Student: Which surface of the target, a ferredoxin from Pseudomonadota, does this minibinder cover?

Target: MPRGCKCKGHIMISVTFITNDNKVLQGPENSNLLRISLRGQGGIPFKCGGGLCGTCKCRIEQGQEHVDAVKPKERKHLSDEQIDQGYRMACQTFVNGDVSVSW

Starting binder: SGSSKTALSPDEIDKLFDSIAAGIKKTIDDNKGLSKKEILKILRKVVIKKLGGKISEKAVAKIIAAMIKEADEMSDDQIVNDVTNMAYVKLYQQ

Co-folded model of the target and the binder:
């Protein structure tokens, strides 16, 4: 007799935390990057959570097409050059596909 | 500190987060005629009521006060996201 239910449909995205020994964590689509890191000990630095302090700065190394647009308040902490290089505030970043991040 | 009594599990934090997020969305929906600064003052009370025994009221008030100074630059969606995310982060910082 088979045991347990065999299929559950989930759309999950994966985040690779390069600076934390390439640890991989998963979350549902449209997950906040900082919350994924907190829940699974991904290692992104944090303080306020609300985009005010600049502590959760990270760089999207791969998968930039899978994150939402840069928010106006991020530009108070990130230069145009940093944004061009893929830096985001993790607390302001929502992920809808596989990405890798460093910091 | 050596007085850490209980820690919430990630699942318990997610349930509180869902409750707070729902309360924040309802607050904004019920008060669309108010300024964003007034909505943020109400949201401070909502978060403290939901989490009073689990996070520092002073820390919440300080962060909300900073948001109020920038309130005219925030959309409704940004208010929902930032207040909700602040509450989530503070549950992990305690």
């Amino acid at each position: 007799m088979p045991r347990g239910c065999k299929c559950k449909g989930h759309i999950m995205i994966s985040v690779t935390f390069i600076t934390n020994d390439n640890k991989v964590l998963q979350g549902p689509e449209n997950s906040n990057l900082l919350r994924i890191s907190l829940r699974g000990q991904g290692g992104i630095p944090f303080k306020c959570g609300g985009g005010l302090c600049g502590t959760c700065k990270c760089r999207i190394e791969q998968g930039q097409e899978h994150v939402d647009a840069v928010k106006p308040k991020e530009r108070k902490h990130l230069s145009d050059e940093q944004i061009d290089q893929g830096y985001r505030m993790a607390c302001q970043t929502f992920v809808n596909g596989d990405v890798s991040v460093s910091w | 500190s050596g007085s850490s009594k209980t820690a919430l599990s990630p699942d318990e934090i997610d349930k509180l987060f869902d409750s707070i997020a729902a309360g924040i969305k309802k607050t904004i929906d019920d008060n669309k005629g108010l300024s964003k600064k007034e909505i943020l003052k109400i949201l401070r009370k909502v978060v403290i009521k939901k989490l009073g025994g689990k996070i520092s009221e002073k820390a919440v008030a300080k962060i909300i006060a900073a948001m109020i100074k920038e309130a005219d630059e925030m959309s409704d969606d940004q208010i929902v996201n930032d207040v909700t995310n602040m509450a989530y982060v503070k549950l992990y910082q305690q």

Tutor: It covers a helical patch carrying Arg35, Leu38 and Arg39, a glycine-rich loop from Phe46 to Leu52, and the nearby Lys73, Lys76, Cys91 and Gln92. This target surface mixes positive charges, nonpolar side chains and exposed backbone. The binder's fourth helix supplies most contacts, while its first helix meets the arginines and its third reaches Lys76. All structures and outcomes here are computed predictions, with no measurements behind them.

Student: Would the Val89→Ala variant be expected to hurt the binder's grip?

Tutor: No, predicted binding holds steady. In helix 4, valine rests against the target's Leu38, Phe46 and Gly49. Alanine keeps only Phe46, but binder Asn81 and Asn85 gain contacts that may compensate. The starting design remains the current lead.

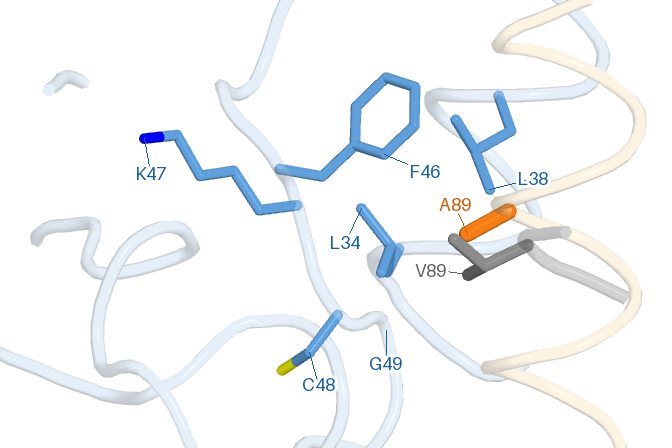
Val89→Ala, with the old side chain gray, the new one orange, and target residues including Leu38, Phe46 and Gly49 blue. Here and below, any dashes link polar atoms that lie close in one sampled model; the text goes by what most predictions agree on, which may be fewer bonds.

Student: How does Asp14→Glu change predicted affinity?

Tutor: It probably leaves it unchanged. Either acid in helix 1 forms a salt bridge with target Arg39, although glutamate loses the packing against it. The charge may be what counts, and Asp14 stays.

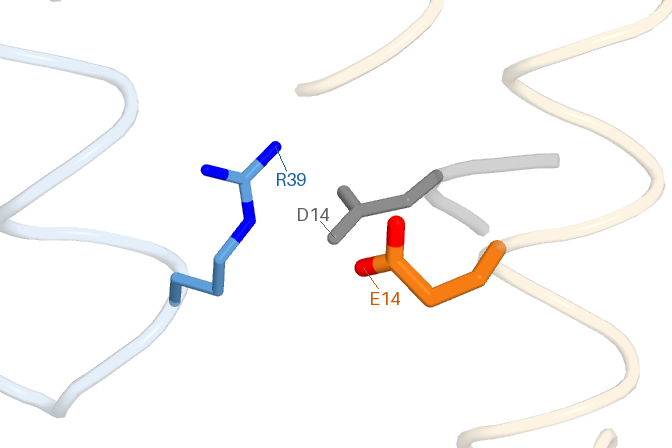
Asp14→Glu beside target Arg39.

Student: Does Asn85→Arg reduce the modelled affinity?

Tutor: Yes, it does. From helix 4, asparagine hydrogen-bonds to target Arg35 and the backbone of Gly49 and Cys91. Arginine keeps the backbone bonds but loses the one to Arg35. A long, positive side chain plausibly sits poorly beside that arginine, and the mutation is dropped.

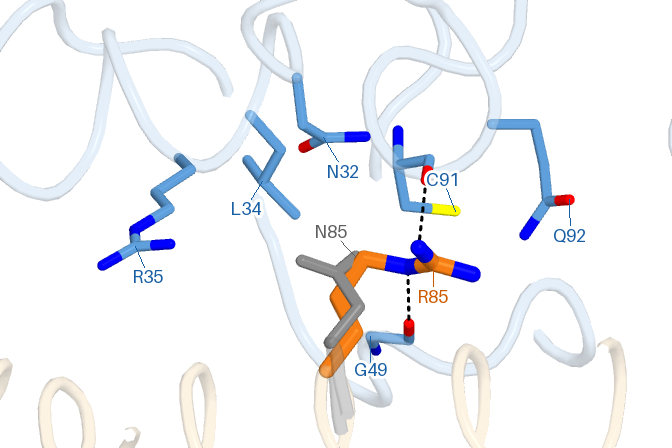
Asn85→Arg near target Arg35, Gly49 and Cys91.

Student: Is Phe17→Ala likely to strengthen binding?

Tutor: Yes, that is the prediction. The ring in helix 1 lies against target Arg35, whereas alanine makes no lasting contact. Binder Asn81 gains hydrogen bonds to Arg35 and the target's Cys91 backbone, so removing the ring may free the arginine for polar partners. This variant becomes the current lead.

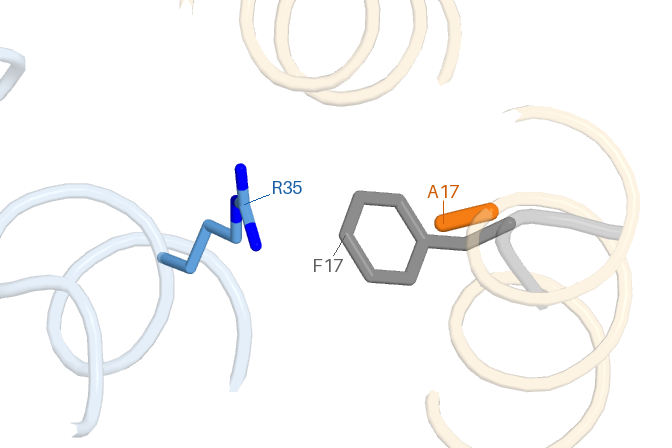
Phe17→Ala beside target Arg35.

Student: Assume Asp82→Gly is introduced. Is binding predicted to drop?

Tutor: No, it's predicted to stay level. Aspartate in helix 4 pairs with target Lys73, hydrogen-bonds to Gln92 and rests on Gly50, while glycine only grazes Gly50. Binder Asn81 also loses its hydrogen bonds, but new packing by binder Glu70 and Met86 against the target loop may offset this. Asp82 stays.

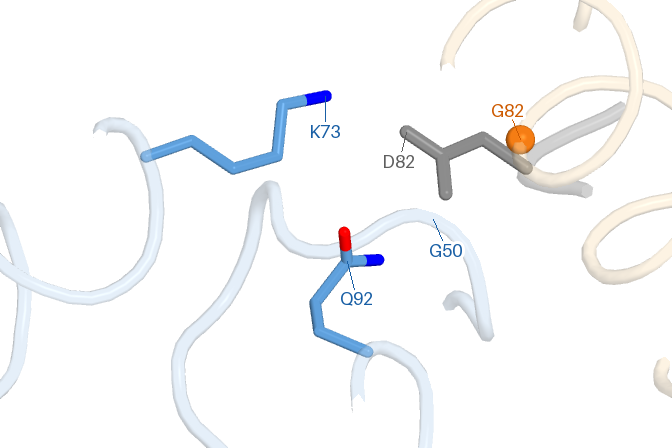
Asp82→Gly with target Gly50, Lys73 and Gln92.

Student: Would Lys90→Leu loosen the modelled grip?

Tutor: No, it should hold steady. In the current lead, this helix 4 lysine only brushes target Lys47, so there seems little to lose when leucine makes no stable contact. The mutation is not kept.

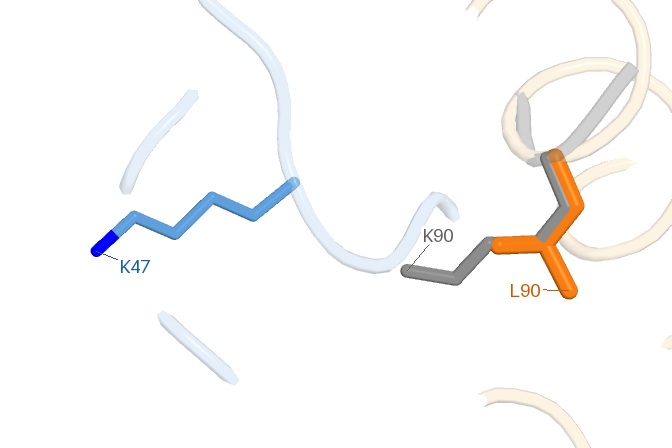
Lys90→Leu beside target Lys47.

Student: What does Tyr92→Gly do to predicted affinity?

Tutor: It lowers it sharply. Tyrosine, near the end of helix 4, covers target Leu38 and Arg39. Glycine reaches neither, and binder Pro10, Asn85 and Val89 lose contacts too. Because glycine favors helices poorly, the damage may involve a loosened helix as well as the missing ring. Tyr92 stays.

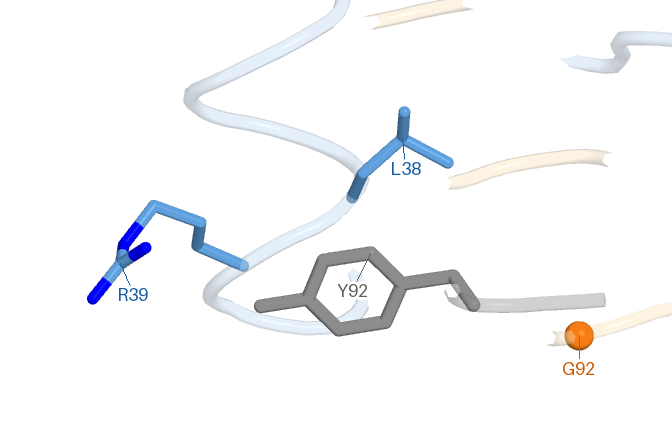
Tyr92→Gly with target Leu38 and Arg39.

Student: Does Asn85→Gln reduce the computed affinity?

Tutor: Yes, it reduces it. Glutamine engages target Asn32 and gives up asparagine's hydrogen bonds to Arg35 and the Gly49 and Cys91 backbone. New salt bridges from binder Asp14 and Asp18 to Arg35 evidently don't make up the difference. Arginine also fares worse here, suggesting that asparagine's short reach suits the site, and it stays.

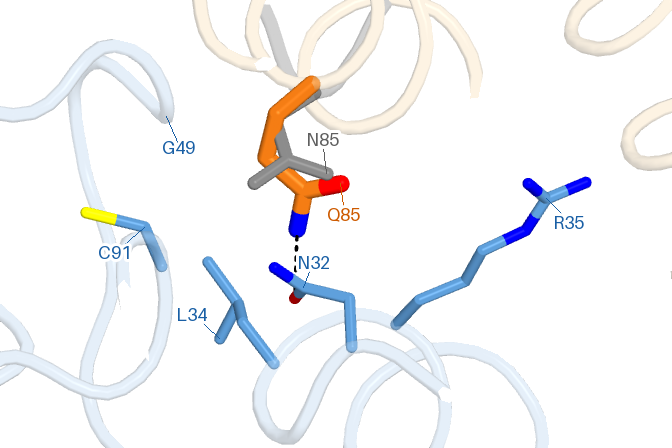
Asn85→Gln among target Asn32, Arg35, Gly49 and Cys91.

Student: Is Glu70→Tyr likely to tighten binding?

Tutor: Yes, tighter binding is predicted. This helix 3 position trades a salt bridge with target Lys76 for packing against Leu52, Lys73 and Lys76. Lysines have long hydrocarbon stems, which a ring can lie along. Binder Met86 also settles onto target Cys48, Gly50 and Leu52, so broader nonpolar contact may explain the gain. Tyr70 joins Ala17 in the current lead.

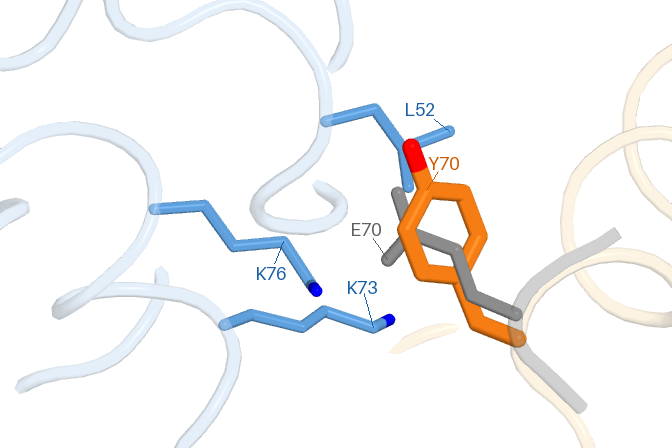
Glu70→Tyr with target Leu52, Lys73 and Lys76.

Student: Suppose Val46→Thr is made in the binder. Is binding predicted to fall?

Tutor: No, it's predicted to stay level. These similarly shaped residues in helix 2 make no persistent contact with the target, and the current lead is unchanged.

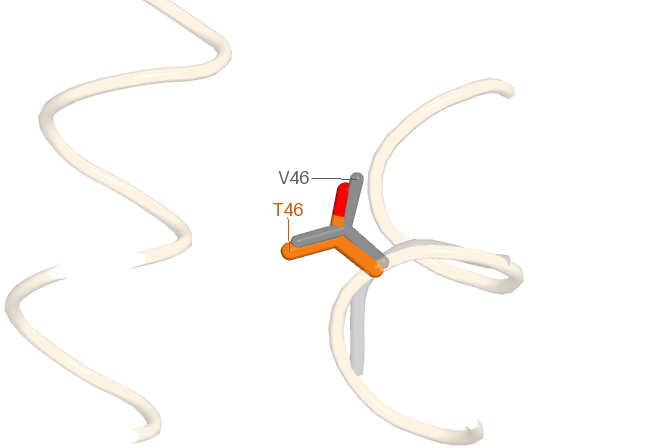
Binder Val46→Thr, with no target residue close enough to be drawn.

Student: Would Asp82→His hurt the predicted grip?

Tutor: Yes, it would weaken it greatly. Histidine hydrogen-bonds to target Lys73 and the Gly50 backbone, but the salt bridge and the bond to Gln92 disappear. Binder Met67 also loses target Leu52, and binder Asn85 its bond to target Arg35. Since glycine is tolerated in an earlier lead, the ring's bulk is a likelier culprit than lost charge alone. Asp82 stays.

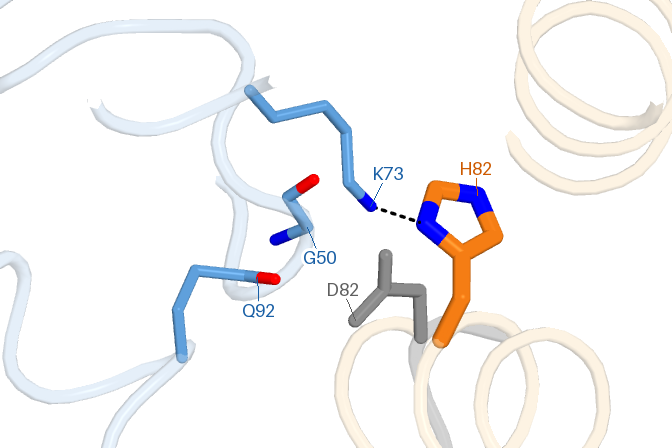
Asp82→His with target Gly50, Lys73 and Gln92.

Student: How does Met67→Gln change the expected affinity?

Tutor: It probably raises it. Methionine in helix 3 leans on target Leu52, whereas glutamine hydrogen-bonds to the Gly50 backbone and Lys73. An amide can both donate and accept hydrogen bonds, which seems to suit this polar spot. Gln67 is carried into the current lead.

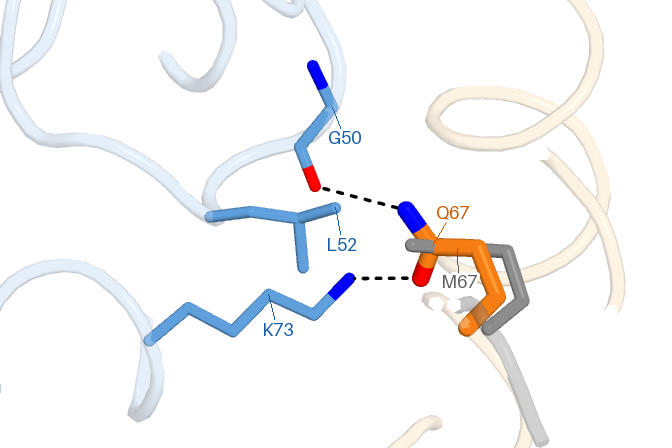
Met67→Gln near target Gly50, Leu52 and Lys73.

Student: Does Val89→Trp lower the modelled affinity?

Tutor: Yes, by a large margin. Valine now sits against target Phe46, Cys48 and Gly49. Tryptophan reaches Leu38, Phe46, Cys48 and the Lys47 backbone, but binder Gln93 loses its hold on Phe46 and Lys47, and binder Pro10 its packing against target Arg39. The large ring may push its neighbors away from the target. Val89 stays.

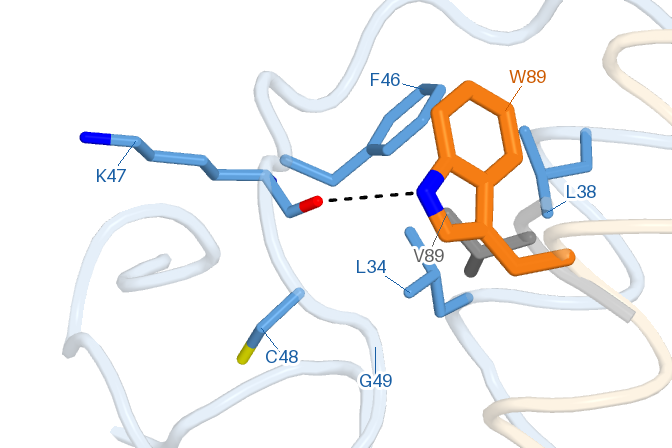
Val89→Trp among target Leu38, Phe46, Lys47 and Cys48.

Student: Is Tyr92→Thr likely to strengthen binding?

Tutor: No, it's predicted to be neutral. Threonine loses the packing against target Leu38 and Arg39, and binder Asn85 and Gln93 shed contacts, so the contacts don't explain this tolerance. Although the lead differs from the one carrying Tyr92→Gly, this suggests that glycine's penalty owes more to backbone flexibility than to the missing ring. The current lead keeps tyrosine.

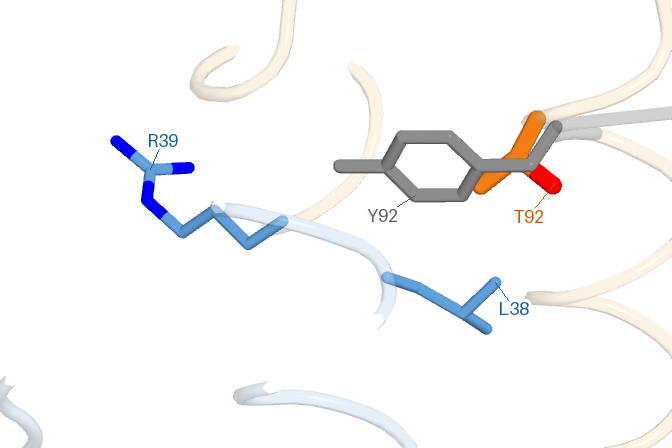
Tyr92→Thr with target Leu38 and Arg39.

Student: Assume Val89→Ala is introduced again, now in the current lead. Is binding predicted to drop?

Tutor: No, it's again predicted to stay level. Alanine keeps target Phe46 while losing Cys48 and Gly49. The site apparently forgives a smaller side chain more readily than a much larger one. Valine is retained.

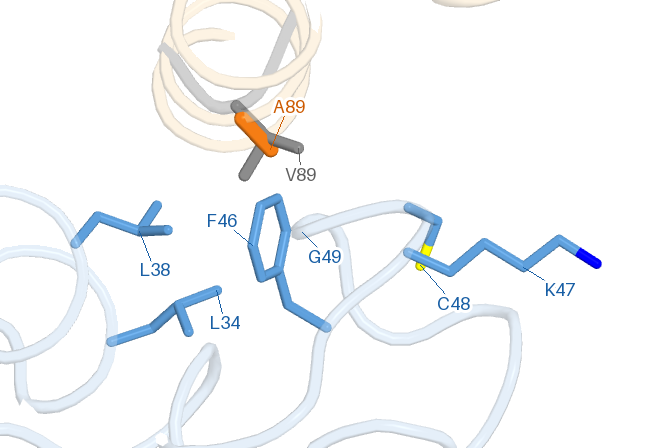
Val89→Ala near target Phe46, Cys48 and Gly49.

Student: Would Tyr70→Gln hurt the computed grip?

Tutor: No, it should hold steady. Glutamine still lies against target Leu52 and Lys73, and it hydrogen-bonds to Lys76. Covering this patch therefore seems to matter more than having an aromatic ring. Tyr70 stays.

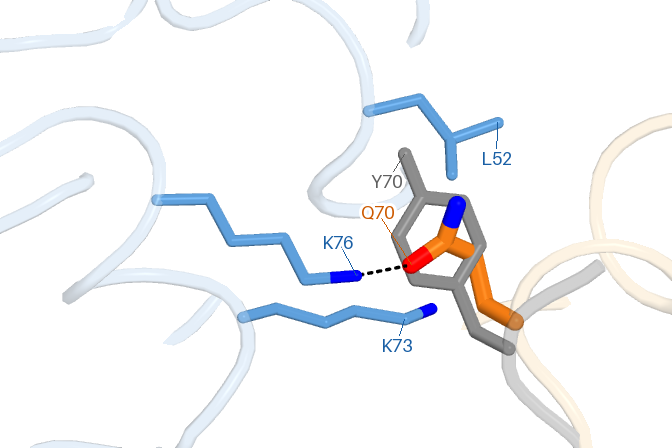
Tyr70→Gln with target Leu52, Lys73 and Lys76.

Student: Which design comes out best overall?

Tutor: The one combining Phe17→Ala, Glu70→Tyr and Met67→Gln. It is predicted to bind far better than the start, and its interface is modelled with confidence.

Final binder: SGSSKTALSPDEIDKLADSIAAGIKKTIDDNKGLSKKEILKILRKVVIKKLGGKISEKAVAKIIAAQIKYADEMSDDQIVNDVTNMAYVKLYQQ

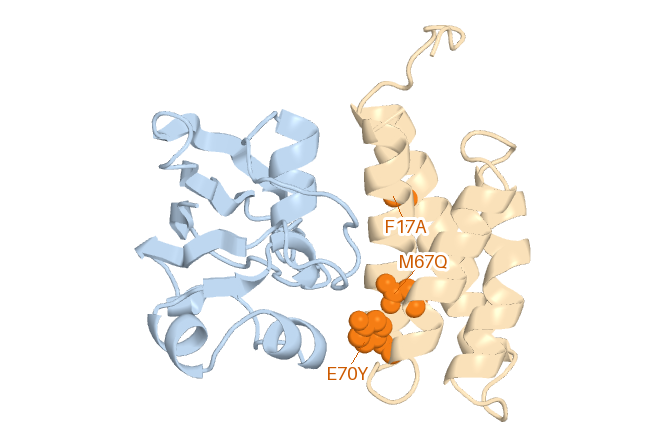
The final complex, with the target pale blue, the binder pale orange and the side chains that differ from the start as orange spheres.

Student: So what does this target want from a binder?

Tutor: The predictions favor compact side chains where helix 4 meets the target's glycine-rich loop. These are asparagine at binder position 85, bonding to target Arg35 and exposed backbone, aspartate at 82, though glycine is tolerated, and valine or alanine at 89. Around them, binder Met86, Tyr88 and Tyr92 supply packing, while Asp11 and Asp14 pair with target Arg39.

In helix 3, they favor glutamine's hydrogen bonds at 67, and tyrosine or glutamine at 70 to cover target Leu52 and the neighboring lysines. At binder position 17, alanine is preferred to phenylalanine. They argue against histidine at 82, longer side chains at 85, tryptophan at 89 and glycine at 92. Even on this positively charged surface, a close fit appears to count for more than keeping every salt bridge.